User: The target is antibiotic biosynthesis monooxygenase from Actinomycetes.

Target sequence: MIVIAGYHLVDADARDQYVTAFSKMVARARESDGCVHFAITADSVDPGQVNSLEIWQDAETLAQWRKRARAGRTARPRHSVVRHYTTTDGGQLL

Starting minibinder: SLAEDLEKLIDNYDDKAAEKIAKKYGIPKEILEKAVMIFNMFGQYEGAVDSEELEKKMILKIVEMLKNGEIPSPEELKKFIENQ

Backbone model:
């Protein structure tokens, strides 16, 4: 299982447009094989911060998605931090 | 042209289309697949480039680097686009 998590810093007055520009891509990703979770969301504290989280079943399904993952046009973030983690699924909490 | 064929591949990736381009230009299919993946990752994580002309230049640069055994970094791609 692959987790990709990070954040992007944009101008606060452009943050909501930045988030909305990904909506169609996120919807396509969520319907792709092996997508466990995909979210691009406004941060609850920093008005210029956008958070991203992707969870993929395996490297093969992620690679298939990345061939088709064309994003819409967005403002370029001033700063981006995105990291990936290989992990196991601990299952549902309860 | 290669640039135009690659742009179509990015817009609607298909394994058969990638195979056709690989044979037409003598480029291994796996290089084309990796180039499309790197292009899309750059657009998602670093921001889309501003024009179709710049998109064509970027995907060609990615293919050129991969053919030479180099894996493009986000910083290298940003510098390349800024110098265009």
């Amino acid at each position: 299982m692959i987790v990709i998590a990070g954040y992007h810093l944009v101008d606060a007055d452009a943050r909501d447009q930045y988030v909305t520009a990904f909506s169609k891509m996120v919807a396509r990703a969520r319907e792709s094989d092996g997508c466990v979770h995909f979210a691009i969301t406004a941060d609850s504290v920093d008005p210029g911060q956008v958070n991203s989280l992707e969870i993929w079943q395996d490297a093969e399904t992620l690679a298939q998605w990345r061939k088709r993952a064309r994003a819409g046009r967005t403002a370029r973030p001033r700063h981006s931090v995105v990291r990936h983690y290989t992990t196991t699924d601990g299952g549902q909490l309860l | 042209s290669l640039a135009e064929d690659l742009e179509k591949l990015i817009d609607n990736y298909d394994d058969k289309a990638a195979e056709k381009i690989a044979k037409k230009y003598g480029i291994p299919k796996e290089i084309l697949e990796k180039a499309v993946m790197i292009f899309n990752m750059f657009g998602q994580y670093e921001g889309a480039v501003d024009s179709e002309e710049l998109e064509k230049k970027m995907i060609l640069k990615i293919v050129e680097m991969l053919k030479n055994g180099e894996i493009p970094s986000p910083e290298e791609l940003k510098k390349f686009i800024e110098n265009q």

Model: All structures and outcomes here are predictions rather than measurements, and real binding may differ.

User: What do glutamine in place of the binder's Glu33 and histidine in place of Gly47 do?

Model: Predicted binding is reduced. Gln33, in helix 3, still rests against the target's Lys67 but loses the salt bridge, a plausible cost. His47, in a loop, only grazes the target, as glycine did.

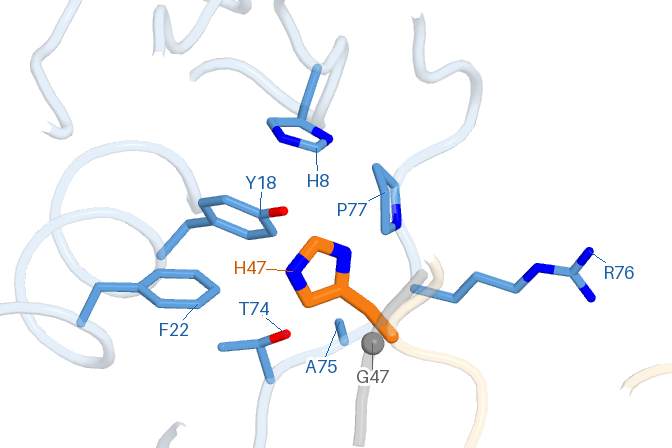
Histidine (orange) in place of Gly47 (gray), near target residues Thr74 to Pro77 (blue). Only one of the repeated predictions is pictured each time, with dashes for its possible hydrogen bonds; the description keeps to bonds found in a majority of the models.

User: And tryptophan in place of Asn40, with glutamine in place of Glu46?

Model: This variant is predicted to bind far worse, with no reliable placement. Both mutations lie in helix 3. Glu46 made little contact, but Asn40 hydrogen-bonded to the target's backbone at Arg66 and Lys67, which a bulky ring probably cannot reproduce.

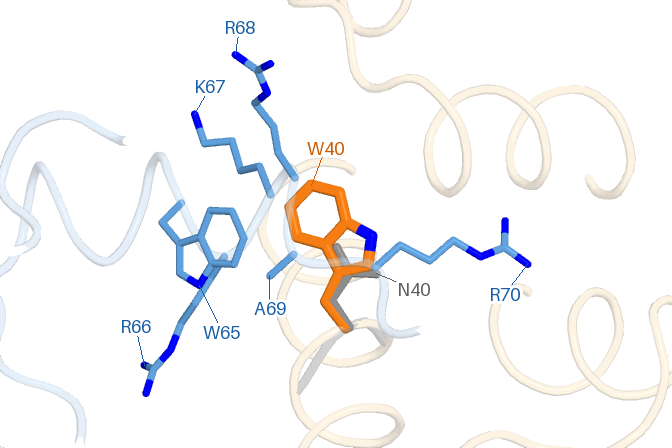
Tryptophan in place of Asn40, overlaid on the earlier pose beside target residues Trp65 to Arg70.

User: Valine in place of Ile10 and leucine in place of Met41?

Model: The pair underperforms in silico. The shorter valine in helix 1 hardly reaches the target's Arg70, while leucine in helix 3 keeps methionine's contact with target Arg66. Either could be responsible.

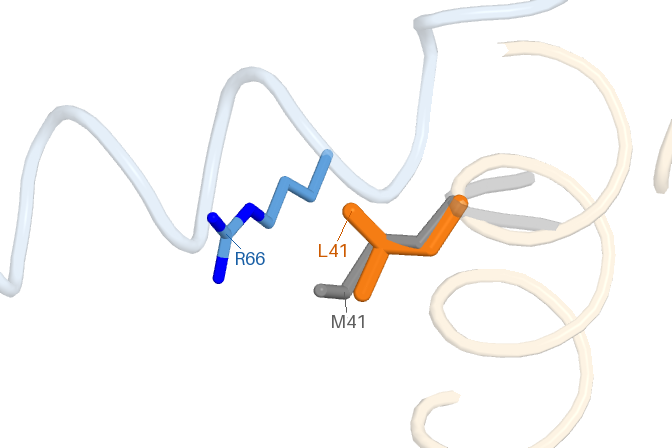
Leucine in place of Met41, beside target Arg66.

User: Arginine in place of Glu33 and histidine in place of Tyr45?

Model: Predicted binding is greatly reduced, and the binder's position becomes uncertain. Tyr45, in helix 3, lay against the target's strand residues Ile4 and Val82 and hydrogen-bonded to its Glu54. Histidine may fall short of them, and arginine may repel target Lys67.

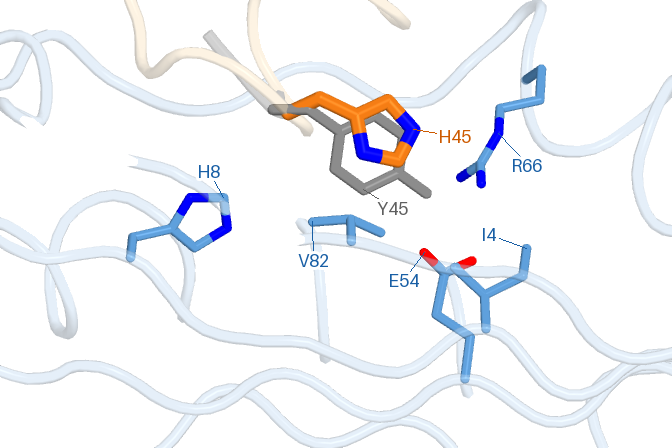
Histidine in place of Tyr45, near target Ile4, Glu54 and Val82.

User: What about glutamate in place of Ile10 and tryptophan in place of Tyr13?

Model: They are predicted to destabilize the complex severely. Glu10 forms a salt bridge with target Arg70, while the binder's Asp11 switches from Arg70 to target Arg28. Trp13, in a loop, meets target Arg68 as well as Lys67. The new partners suggest an unfavorable shift in pose.

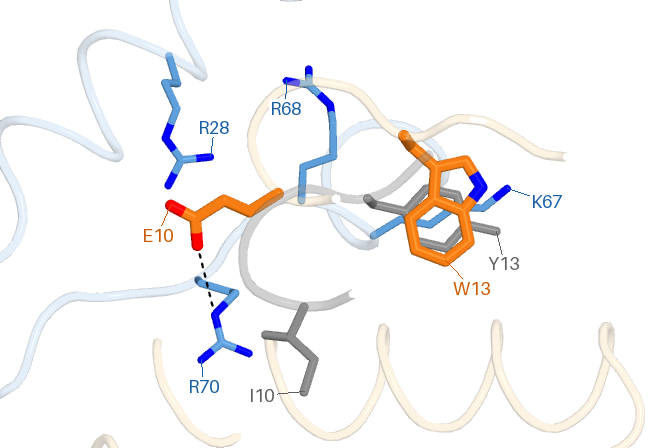
Glutamate in place of Ile10 and tryptophan in place of Tyr13, with the old binder overlaid on the new pose, near target Arg28, Lys67, Arg68 and Arg70.

User: Glutamine in place of Gly43 and aspartate in place of Ser51?

Model: Predicted binding is essentially unchanged. Before and after, both positions only brush the target's loop around Ala71 and Arg73.

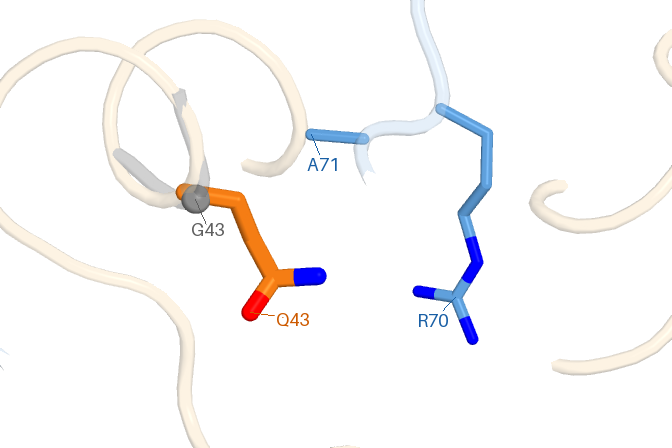
Glutamine in place of Gly43, near target Arg70 and Ala71.

User: Aspartate in place of both Tyr13 and Tyr45?

Model: The variant is predicted to bind far worse, and no dependable pose emerges. Small carboxylates probably cannot replace the rings' packing, and Asp45 may repel the target's Glu54.

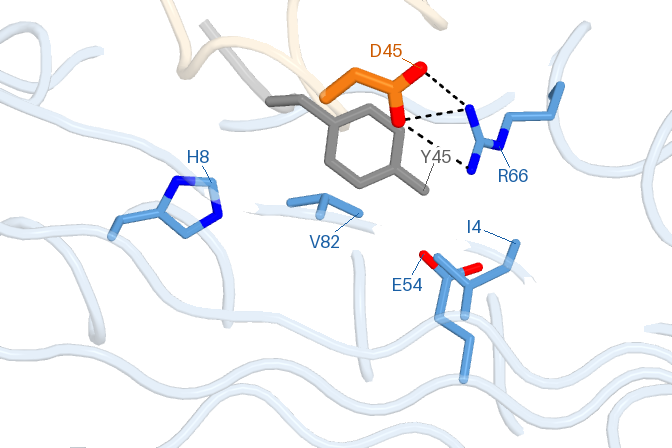
Aspartate in place of Tyr45, near target Ile4, Glu54 and Val82.

User: Isoleucine in place of Met37 and methionine in place of Gly43?

Model: Predicted binding is improved, making this the running best. In helix 3, Ile37 keeps target Arg66 and Lys67 but leaves Ala63, and Met43 merely skims target Phe22. The benefit may be indirect: the binder's Gln44 now nestles against Phe22, and its Tyr45 trades a backbone hydrogen bond with target Ser80 for added contacts with Glu54 and Arg66.

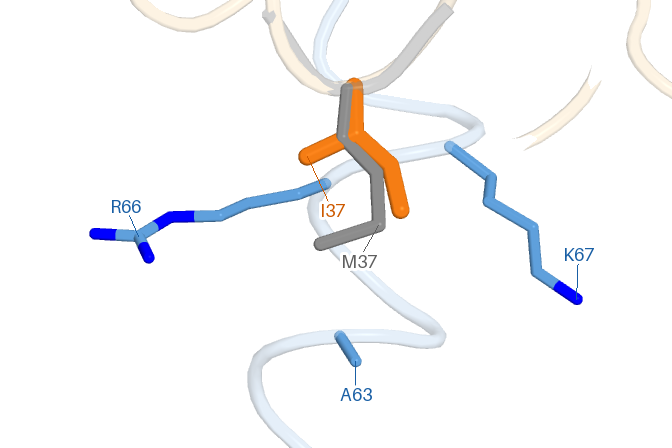
Isoleucine in place of Met37, beside target Ala63, Arg66 and Lys67.

User: Arginine in place of both Tyr45 and Glu55?

Model: This greatly underperforms the running best in silico. Arg45 loses tyrosine's contacts with target Ile4, Glu54 and Val82. In helix 4, Glu55's salt bridges to target Arg70 and Arg73 give way to likely repulsion from Arg73.

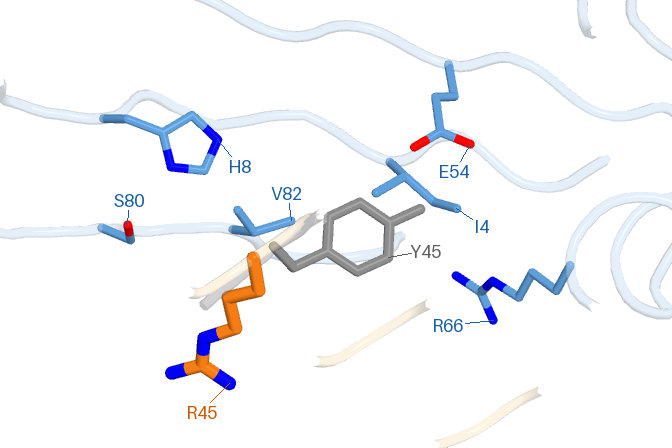
Arginine in place of Tyr45, near target Ile4, Glu54, Ser80 and Val82.

User: Valine in place of both Ile37 and Met41?

Model: Predicted binding holds steady, so the running best stays. Both valines still touch target Arg66, and Val37 keeps Lys67, suggesting that smaller nonpolar side chains suffice.

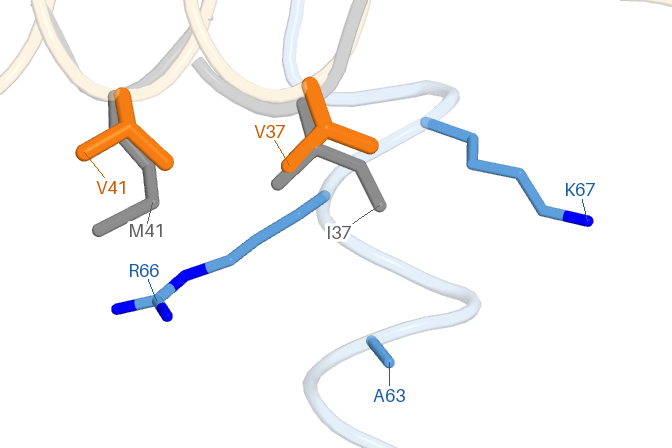
Valine in place of Ile37 and Met41, beside target Arg66 and Lys67.

User: Tyrosine in place of Gln44 and phenylalanine in place of Glu82?

Model: These mutations are predicted to destabilize the complex. Tyr44 adds contact with target Ile40 but loses glutamine's hydrogen bond to Glu54. Phe82, in helix 5, leans on target Arg76 where glutamate formed a salt bridge. Extra packing apparently does not repay the polar losses.

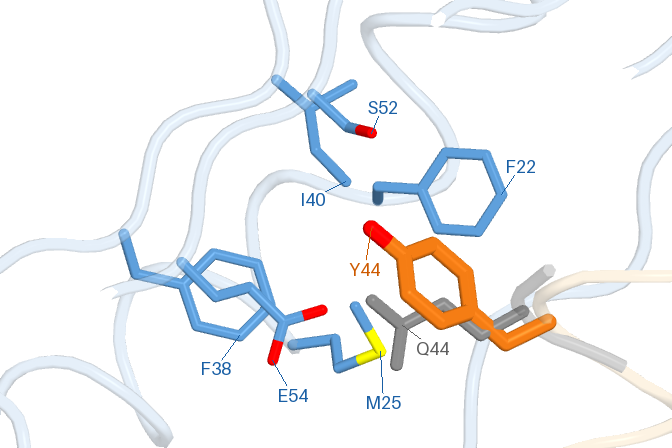
Tyrosine in place of Gln44, among target Phe22, Met25, Ile40 and Glu54.

User: Leucine in place of Ile37 and asparagine in place of Ala48?

Model: Predicted binding is reduced. Leucine keeps the same partners, and loop residue 48, which rested on target Thr74, adds hydrogen bonds to the target backbone at Gly72 and Thr74. The contacts do not explain the decline.

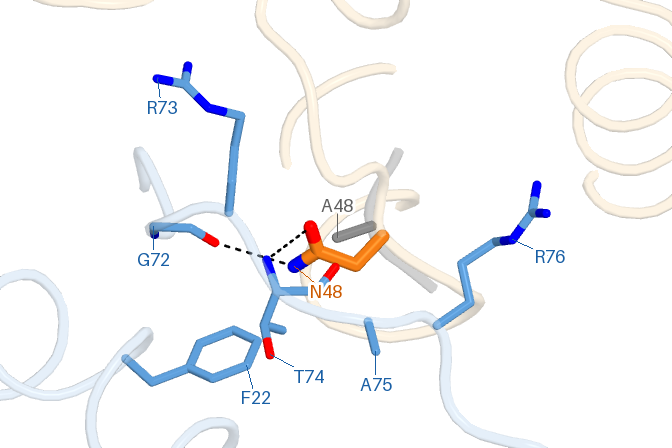
Asparagine in place of Ala48, along target residues Gly72 to Arg76.

User: Arginine in place of Tyr45, with lysine in place of Ala48?

Model: The variant is predicted to bind much worse. Tyrosine's hold on the target's strands disappears, lysine scarcely reaches target Thr74, and the binder's Gln44 loses its hydrogen bond to target Glu54.

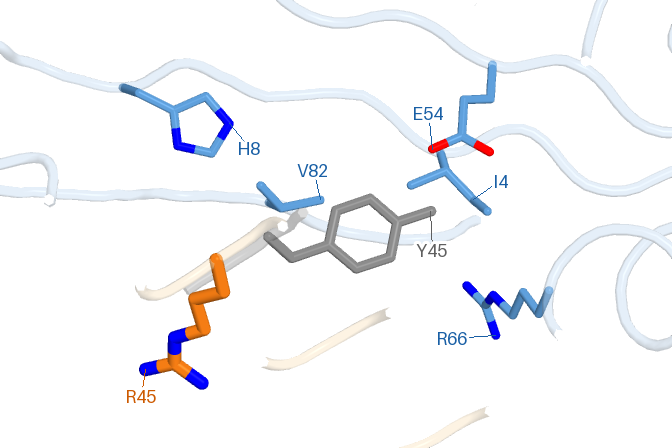
Arginine in place of Tyr45, near target Ile4, Glu54 and Val82.

User: Tyrosine in place of Asn40 and lysine in place of Glu55?

Model: Predicted binding is sharply reduced, leaving no trustworthy pose. The ring probably disrupts asparagine's hydrogen bonds to the target backbone, while lysine would bring positive charge toward target Arg70 and Arg73.

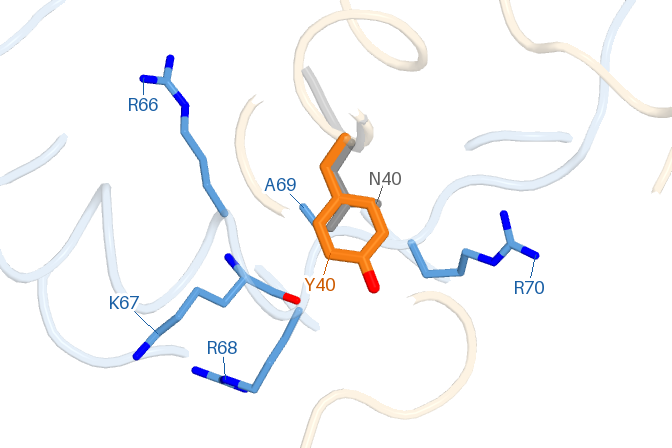
Tyrosine in place of Asn40, overlaid on the earlier pose beside target residues Arg66 to Arg70.

User: Lysine in place of Met41 and asparagine in place of Ser51?

Model: In silico, this underperforms by a wide margin. Loop position 51 stays peripheral. Lys41 lies against target Arg66 as methionine did, so adjacent positive charges are a likely cause.

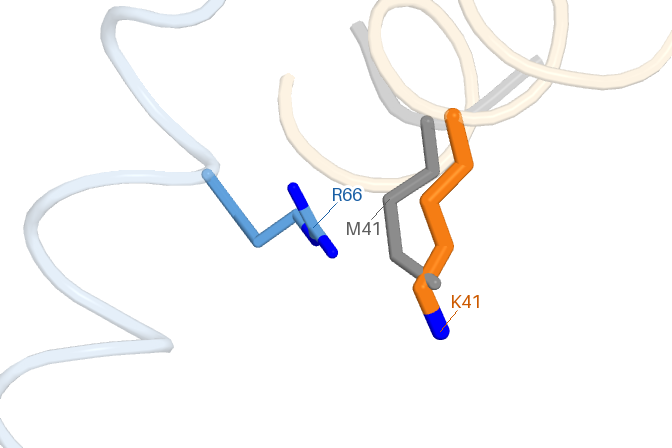
Lysine in place of Met41, beside target Arg66.

User: Methionine in place of Phe39 and leucine in place of Met41?

Model: This is predicted to bind worse. Position 39 loses its faint contact with target Arg70, while Leu41 keeps Arg66. The cost may lie elsewhere in helix 3, where Glu33 loses its salt bridge and Tyr45 some packing.

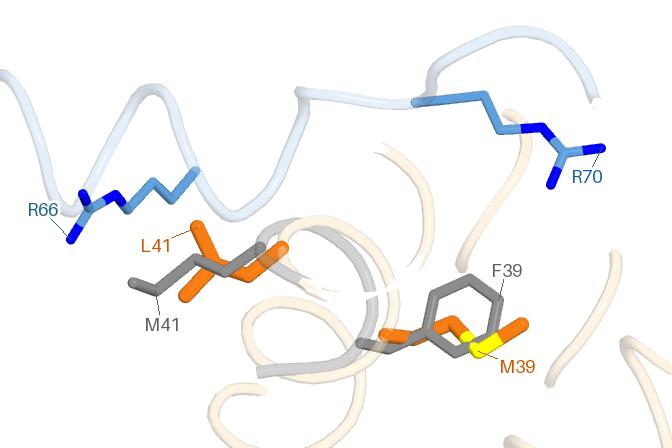
Methionine in place of Phe39 and leucine in place of Met41, near target Arg66 and Arg70.

User: Alanine in place of Ser51 and glutamine in place of Ile81?

Model: Predicted binding is about the same, and neither is kept. Ala51 remains marginal. Position 81 in helix 5, previously without a lasting partner, hydrogen-bonds to target Arg76 to no evident benefit.

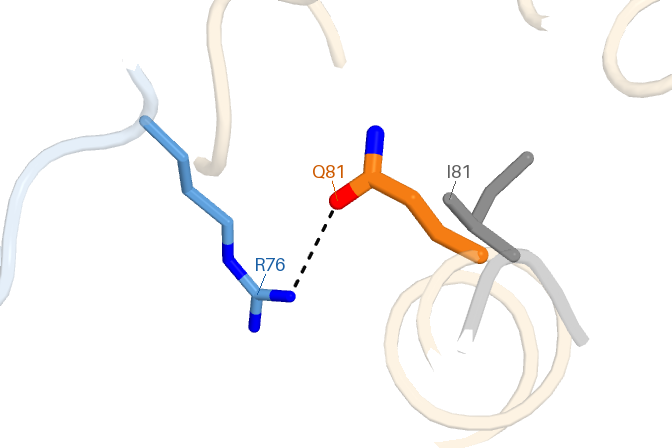
Glutamine in place of Ile81, beside target Arg76.

User: Glutamate in place of Asp50 and lysine in place of Glu75?

Model: These leave predicted binding effectively unchanged. Loop position 50 still only grazes the target near Arg73, and position 75 in helix 5 makes no consistent contact either way.

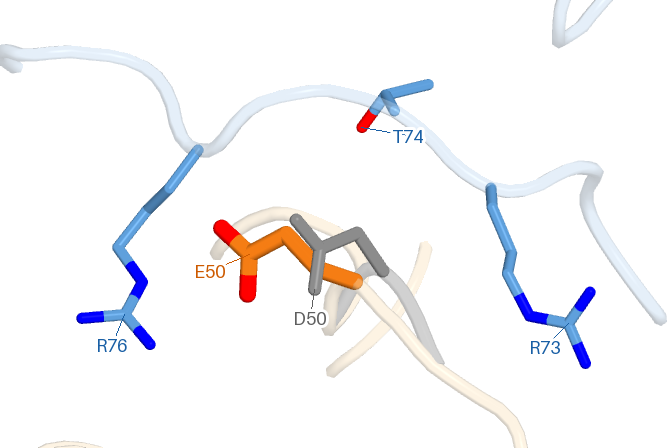
Glutamate in place of Asp50, near target Arg73, Thr74 and Arg76.

User: Phenylalanine in place of Tyr13 and glycine in place of Ala48?

Model: The pair is predicted to stabilize the complex greatly and becomes the running best. Phe13 keeps the contact with target Lys67. Gly48 exchanges alanine's packing on target Thr74 for a hydrogen bond between the backbones, perhaps because glycine lets the loop approach more closely. The binder's Glu7 also gains a salt bridge to target Arg70, and Met43 settles against target Arg73. Neither mutation can be credited alone.

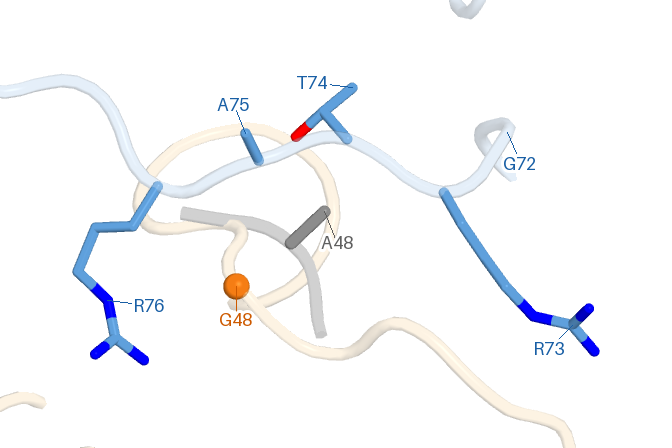
Glycine in place of Ala48, along target residues Gly72 to Arg76.

User: Which design is best overall, and what does this target want?

Model: That last variant, carrying Phe13, Ile37, Met43 and Gly48, has a confidently modelled interface and is predicted to bind far better than the start.

Final sequence: SLAEDLEKLIDNFDDKAAEKIAKKYGIPKEILEKAVIIFNMFMQYEGGVDSEELEKKMILKIVEMLKNGEIPSPEELKKFIENQ

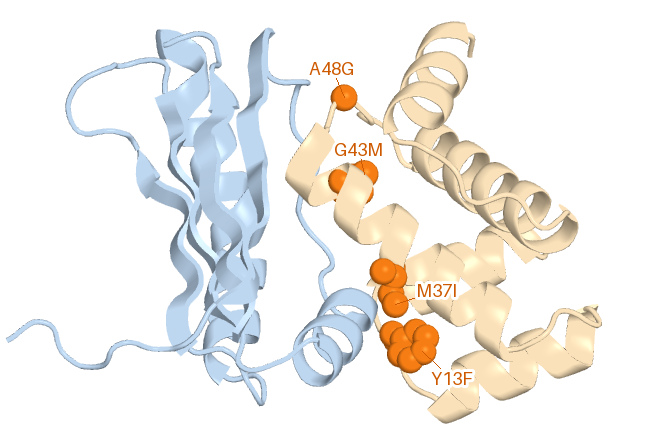
The final complex, with the target pale blue, the binder pale orange and side chains that differ from the start as orange spheres.

The predictions favor an interface built on binder helix 3: Tyr45 for aromatic packing on target Ile4 and Val82, Gln44 joining it in hydrogen bonding to target Glu54, and a compact Asn40 to meet the target backbone. They favor nonpolar side chains at binder positions 10, 37 and 41 and a ring at 13, lying along target Arg66, Lys67 and Arg70. Acidic residues at binder positions 7, 11, 33, 55 and 82 complement this basic surface, and glycine at 48 appears to suit the target's loop.

Because the mutations come in pairs, individual effects are inferred. Still, the predictions argue against replacing the binder's Tyr45, placing bulky rings at 40 or 44, using leucine at 41, or putting positive charge at 33, 41 or 55.